# Mutational analysis of a minibinder against ClpS 2

The target was ATP-dependent Clp protease adapter protein ClpS 2.

Target sequence: MSDSPVDLKPKPKVKPKLERPKLYKVMLLNDDYTPREFVTVVLKAVFRMSEDTGRRVMMTAHRFGSAVVVVCERDIAETKAKEATDLGKEAGFPLMFTTEPEE

Starting binder sequence: SIEALKKKFPEEFAEILETAIETGDTSGARDRRDEKILEMVRIMKGLNPEDREQIKELLIKVLNLL

Backbone model:
């Protein structure tokens, strides 16, 4: 007689740590060389914006020098900013997305 | 030269031109165009510098028609 079920995945219970979330802004910087339609395409593809939202963010950067794209957790913000910046680099444009703390 | 680029990248070029010429349902056409633009960028990543510059000039012309 053998009743030894195997639990393939132990489930430790970890109490939530007291953490203050650190949020980061992804910033789109204006430049005079990246075509506006390309900026909009990147905003839609990387940040899942609608056409209307992407155009508004692109025009904000054009008018004011920069625009907030999204506020999120640091690792996600840095990953998304690099992904978007790399698309511009691969196309030969000086497109720049940066990150900074929300505060 | 545009004709040289057509011979080297016939499918990609045809799709991009078709999308840029297309009118009508701007929502659906714009989404297809965006996909082709991103694919063009991915192709550029694999090119030597001279072909890359020629494709960039084409990309700029397409983007300015939009």

Every structure and every verdict on binding came from computation, not from measurement.

## 1. V41->M

The binder mutation V41->M came out far behind the starting design, the first template, in the prediction. In helix 3, binder V41 had rested against target F38, E90 and A91. The mutant could not be placed reliably, which suggested that methionine was too long for this site.

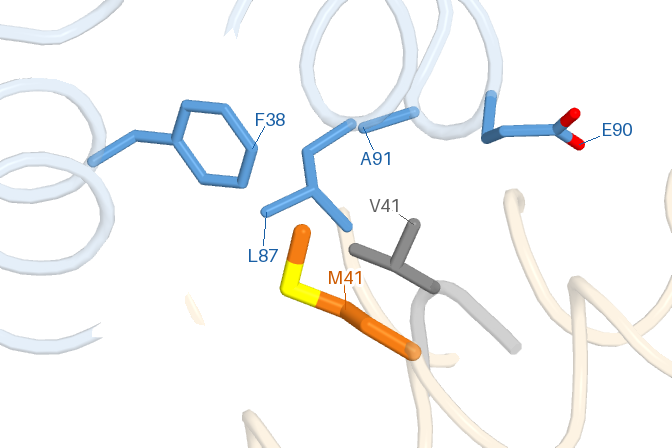
V41->M beside target F38, L87, E90 and A91, with the old side chain gray, the new one orange and target residues blue. Each close-up shows one of several predicted models, with close polar atoms joined by dashes; the text counts only contacts that most of the models share.

## 2. D34->F and G46->K

Combining D34->F with G46->K gave a much poorer predicted binder. Binder D34 had touched target V41 and formed a salt bridge with target K44, whereas G46, also in helix 3, had no lasting contact. No dependable complex emerged. Loss of the charge pair was a plausible cause, although this mutant did not separate the mutations.

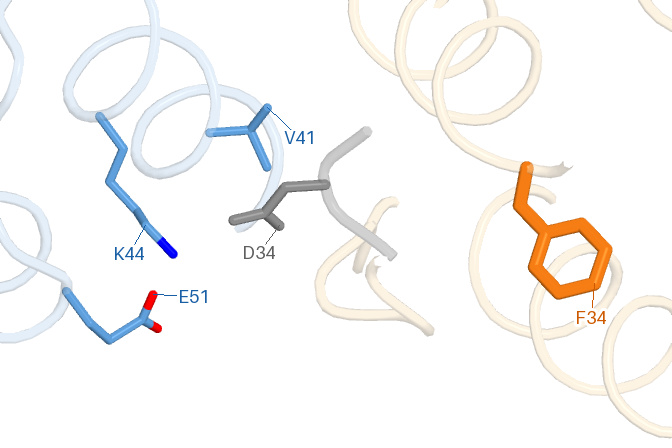
D34->F overlaid on the template's pose, with target V41, K44 and E51.

## 3. I37->Y

I37->Y was expected to reduce affinity sharply. Binder I37, in helix 3, had made a hydrophobic contact with target F38. The mutant's position was uncertain, perhaps because the larger, hydroxyl-bearing ring could not fit beside that phenylalanine.

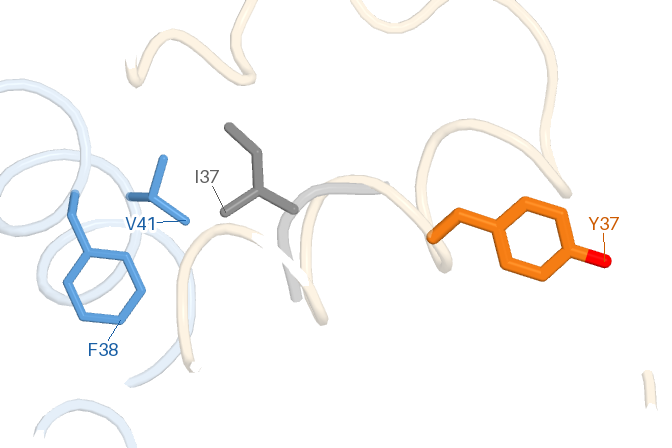
I37->Y overlaid on the template's pose, with target F38 and V41.

## 4. D31->Q and V41->W

With D31->Q and V41->W, the prediction fell far behind the template. Binder D31 had paired with target K44, and binder V41 had sat against target F38, E90 and A91. No convincing binding mode remained. As with methionine, crowding at position 41 seemed likely, though the lost charge may have contributed.

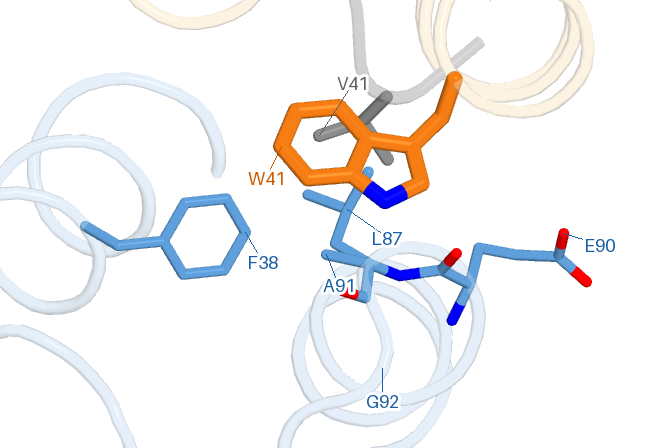
V41->W among target F38, L87, E90, A91 and G92.

## 5. D31->P

The D31->P mutant was a far poorer predicted binder. It lacked the carboxylate that had bridged to target K44, and its placement was unreliable. Proline also cannot donate a backbone hydrogen bond, so distortion of helix 3 may have mattered more than the charge.

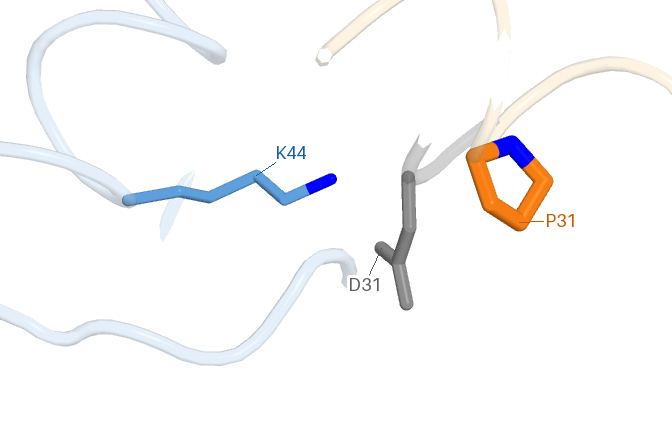
D31->P beside target K44.

## 6. R33->H, I37->M and K56->W

Together, R33->H, I37->M and K56->W were expected to reduce affinity greatly. Binder R33 had formed a salt bridge with target E37, and binder I37 had touched target F38. In helix 4, K56 had lain against target G92 and F93, hydrogen bonding to the G92 backbone. With three sites altered and no trustworthy complex, the loss could not be assigned.

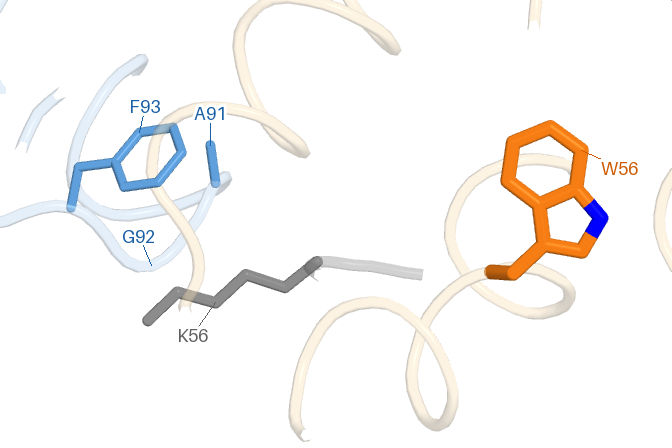
K56->W overlaid on the template's pose, with target A91, G92 and F93.

## 7. D31->E, E57->Q and I60->V

The mutant carrying D31->E, E57->Q and I60->V came out about level in the prediction and was not adopted. Binder E31 lost the bridge to target K44, implying that this pairing was dispensable. In helix 4, position 57 made no persistent contact either way, and the smaller V60 still reached target F93.

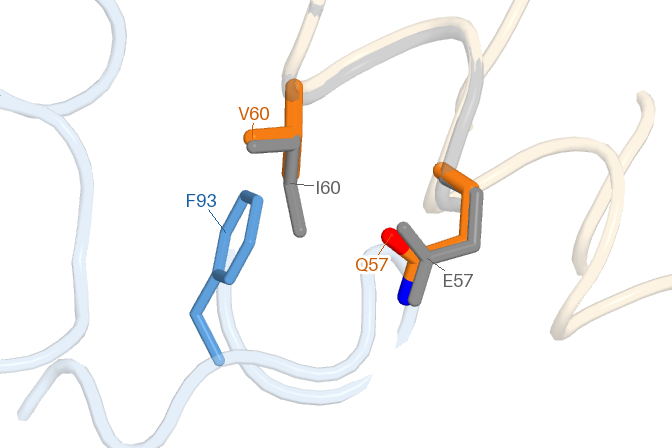
I60->V and E57->Q, shown with target F93.

## 8. D34->F

On its own, D34->F yielded a much poorer predicted binder, so G46->K had not been needed for the second mutant's decline. Again, no reliable complex formed in the model. Phenylalanine removed a possible repulsion from target E51, but the lost bridge to target K44, or added bulk against target V41, apparently outweighed any relief.

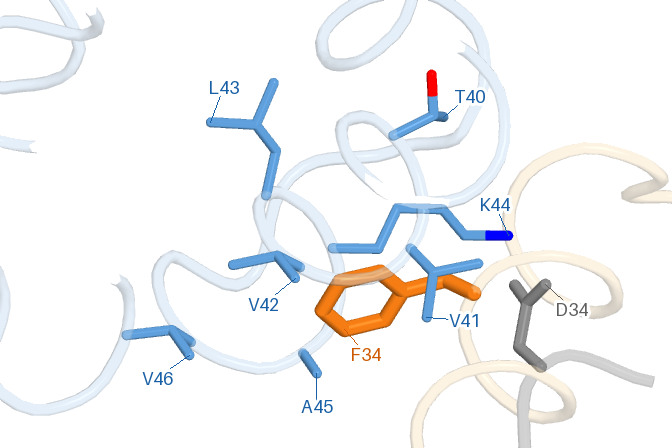
D34->F overlaid on the template's pose, with target residues T40 to V46, including V41 and K44.

## 9. M44->W

M44->W left the mutant far behind in the prediction. Binder M44, late in helix 3, had leaned on target A91. The mutant found no well-defined position, possibly because a rigid indole could not adapt to that surface as flexible methionine had.

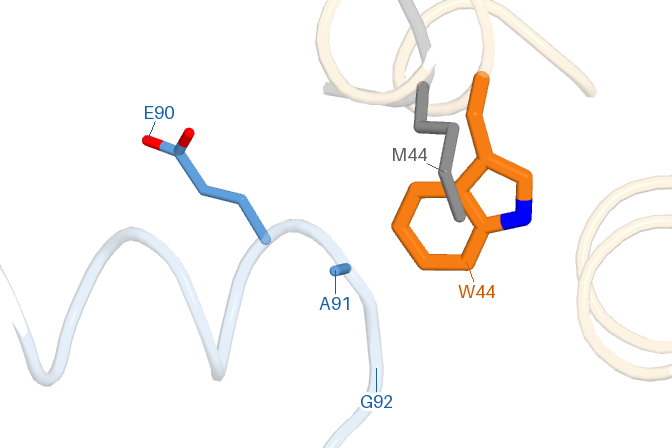
M44->W near target E90, A91 and G92.

## 10. L59->F and I60->V

L59->F with I60->V made a better predicted binder, which became the template. Both helix 4 positions had previously touched only target F93. Now F59 also reached target F38, and V60 also reached target P35. Elsewhere, binder D31 lost its bridge to target K44, and binder L38 lost contact with target L87.

An aromatic ring meeting two target phenylalanines offered a plausible explanation, especially as I60->V had appeared in the neutral seventh mutant. Neither mutation was tested alone, however.

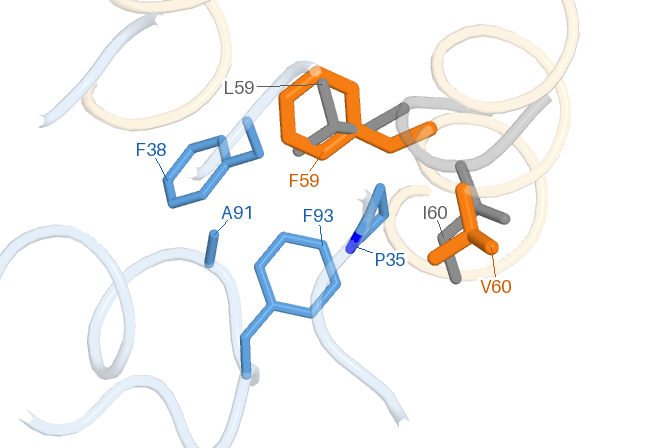
L59->F and I60->V with target P35, F38, A91 and F93.

## 11. R52->K and V60->A

Predicted affinity was essentially unchanged by R52->K and V60->A, and the template was kept. Binder R52 had only grazed target E90, whereas K52 formed a salt bridge with it as binder K45 lost its own. The shorter A60 retained target F93 but released target P35, which binder N64 picked up.

Binder K56 and F59 gained contact with target A91 while binder V41 lost it, and K56 gave up its hydrogen bond to target G92. These exchanges appeared to cancel.

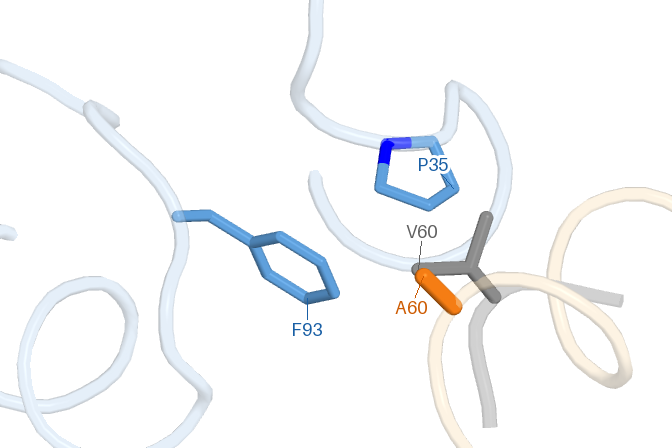
V60->A beside target P35 and F93.

## 12. L38->Y

A large drop in affinity was predicted for L38->Y. Binder L38, in helix 3, had nestled against target V41, and the mutant had no credible docked arrangement. This aliphatic contact probably had little room for a broad ring with a polar tip.

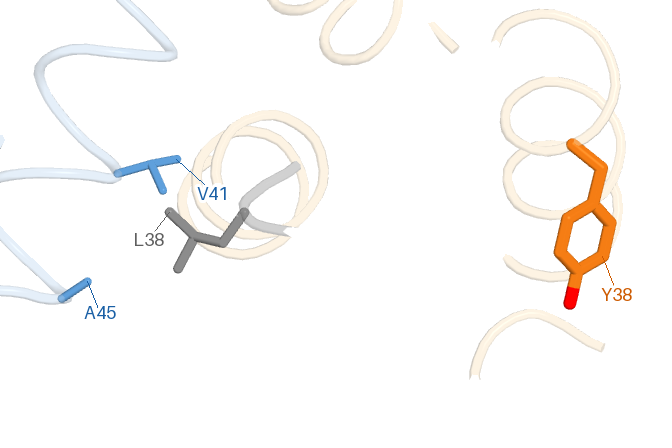
L38->Y overlaid on the template's pose, with target V41 and A45.

## 13. R30->N, V41->Y and F59->L

The combination of R30->N, V41->Y and F59->L came out far behind in the prediction. In the template, R30 had touched target E51, binder V41 had met target F38, E90 and A91, and F59 had spanned target F38 and F93. The mutant's placement was unresolved. Another large residue at 41 was suspect, but shortening residue 30 and reverting residue 59 could also have hurt.

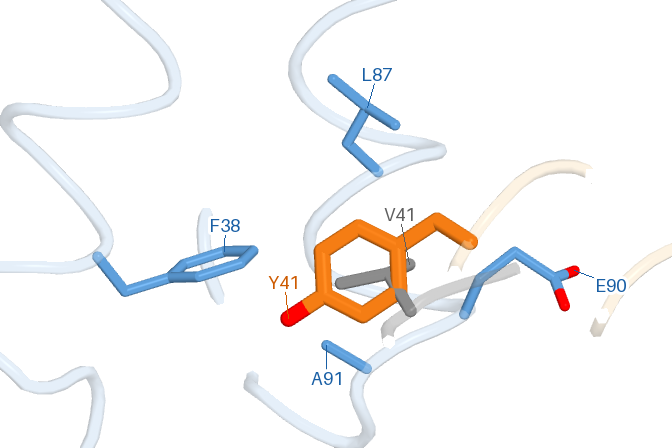
V41->Y among target F38, L87, E90 and A91.

## 14. R30->N, V41->K and N64->V

R30->N, V41->K and N64->V produced a far poorer predicted binder. Binder N64 had only brushed target P35, so the established contacts of R30 and binder V41 were the likelier casualties. Despite nearby target E90, lysine may have been too long and polar beside target F38, but no dependable structure confirmed this.

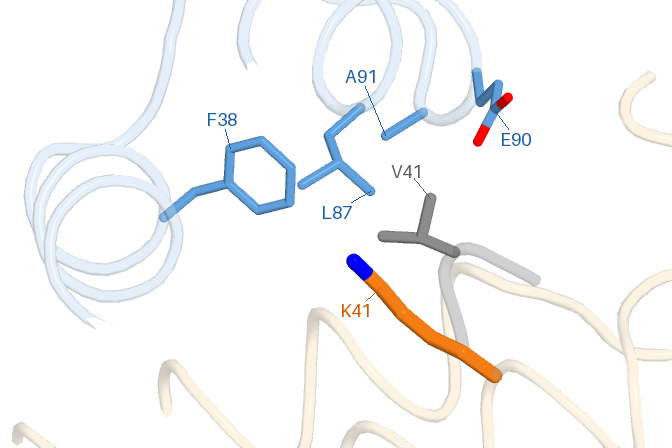
V41->K overlaid on the template's pose, with target F38, L87, E90 and A91.

## 15. E11->K, I21->A and E57->Q

The mutant with E11->K, I21->A and E57->Q came out ahead in the prediction and became the template. Positions 11 and 21 lay in binder helix 2 and position 57 in helix 4, and none engaged the target consistently before or after. Binder V41 lost contact with target A91. The contacts did not explain the gain, and no single mutation could be credited.

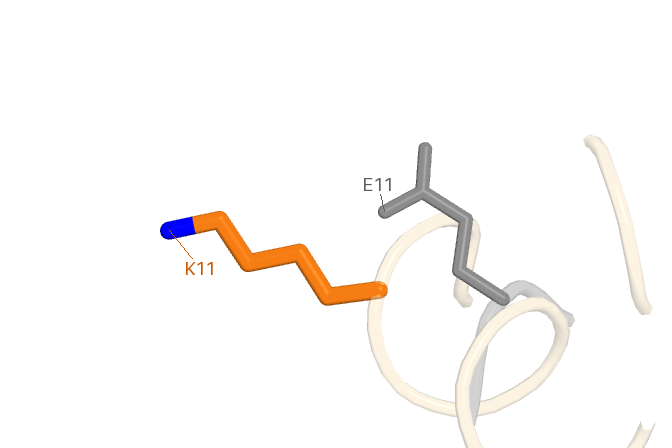
E11->K, with the old binder overlaid on the new pose and no target residue near enough to draw.

## 16. R30->K and K45->A

R30->K and K45->A, both in helix 3, were expected to reduce affinity substantially. Like arginine, binder K30 bridged to target E51 and lay near the similarly charged target R55. Binder A45 still touched target E90 but could not form a salt bridge. That loss was the likelier cause, though it was not isolated. In the eleventh mutant, where it was tolerated, K52 had supplied a replacement.

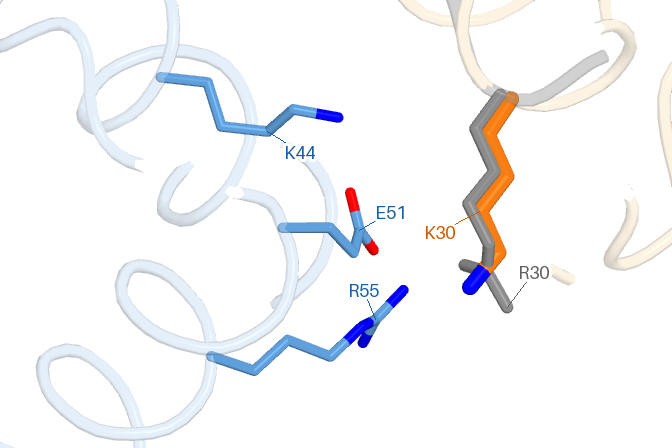
R30->K with target K44, E51 and R55.

## 17. T19->I

T19->I was expected to enhance affinity greatly and was carried forward. Neither residue at this helix 2 position held a contact with the target. Binder V41 regained target A91, while binder L63 lost target F93, shifts that hardly explained so large a gain. Isoleucine, more hydrophobic and better suited to helices than threonine, may have stabilized the binder's own fold.

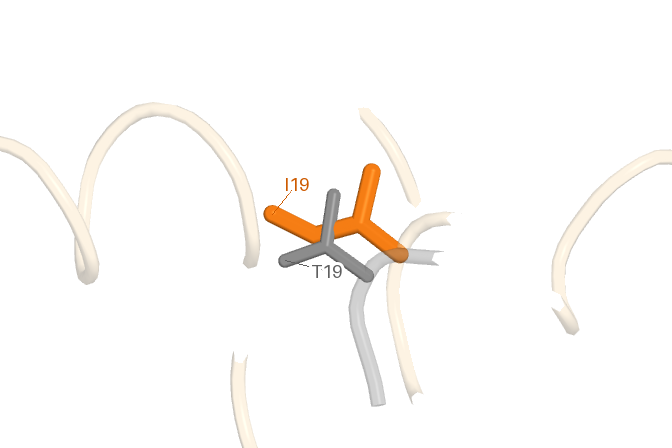
T19->I, with no target residue near enough to draw.

## The final design and the target's preferences

The last mutant was the best overall and a far better predicted binder than the start, with a confidently modelled interface. It carried E11->K, T19->I, I21->A, E57->Q, L59->F and I60->V.

Final binder sequence: SIEALKKKFPKEFAEILEIAAETGDTSGARDRRDEKILEMVRIMKGLNPEDREQIKQLFVKVLNLL

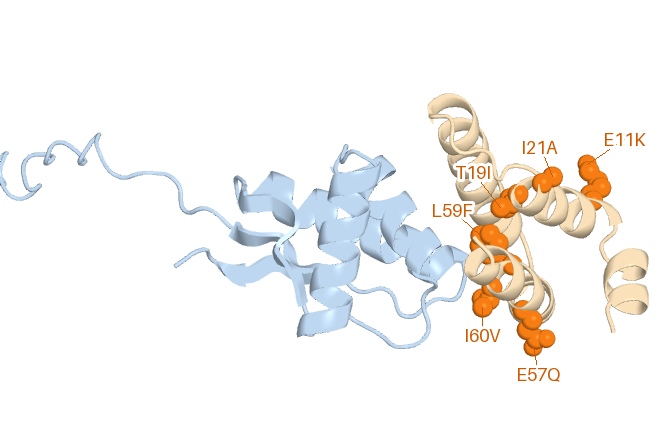
The final complex, with the target pale blue, the binder pale orange and side chains differing from the start as orange spheres.

The predictions favored a closely fitted hydrophobic face on binder helices 3 and 4. Aliphatic I37, L38 and V41, with flexible M44, covered target F38, V41, L87 and A91. Aromatic F59 met target F38 and F93, while binder V60 and L63 extended the patch to target P35.

Around this face, they favored complementary charges: binder R30, R33 and K45 opposite target E51, E37 and E90, respectively, and binder D34 opposite target K44. Binder K56 donated a hydrogen bond to the backbone of target G92. Away from the interface, isoleucine was preferred to threonine at binder position 19.

The predictions argued against large rings at binder positions 34, 37, 38 and 44, proline within helix 3, and leaving target E90 without a positive partner. Position 60 tolerated smaller side chains in the combinations tried, whereas every mutant that enlarged binder V41 was a far poorer predicted binder.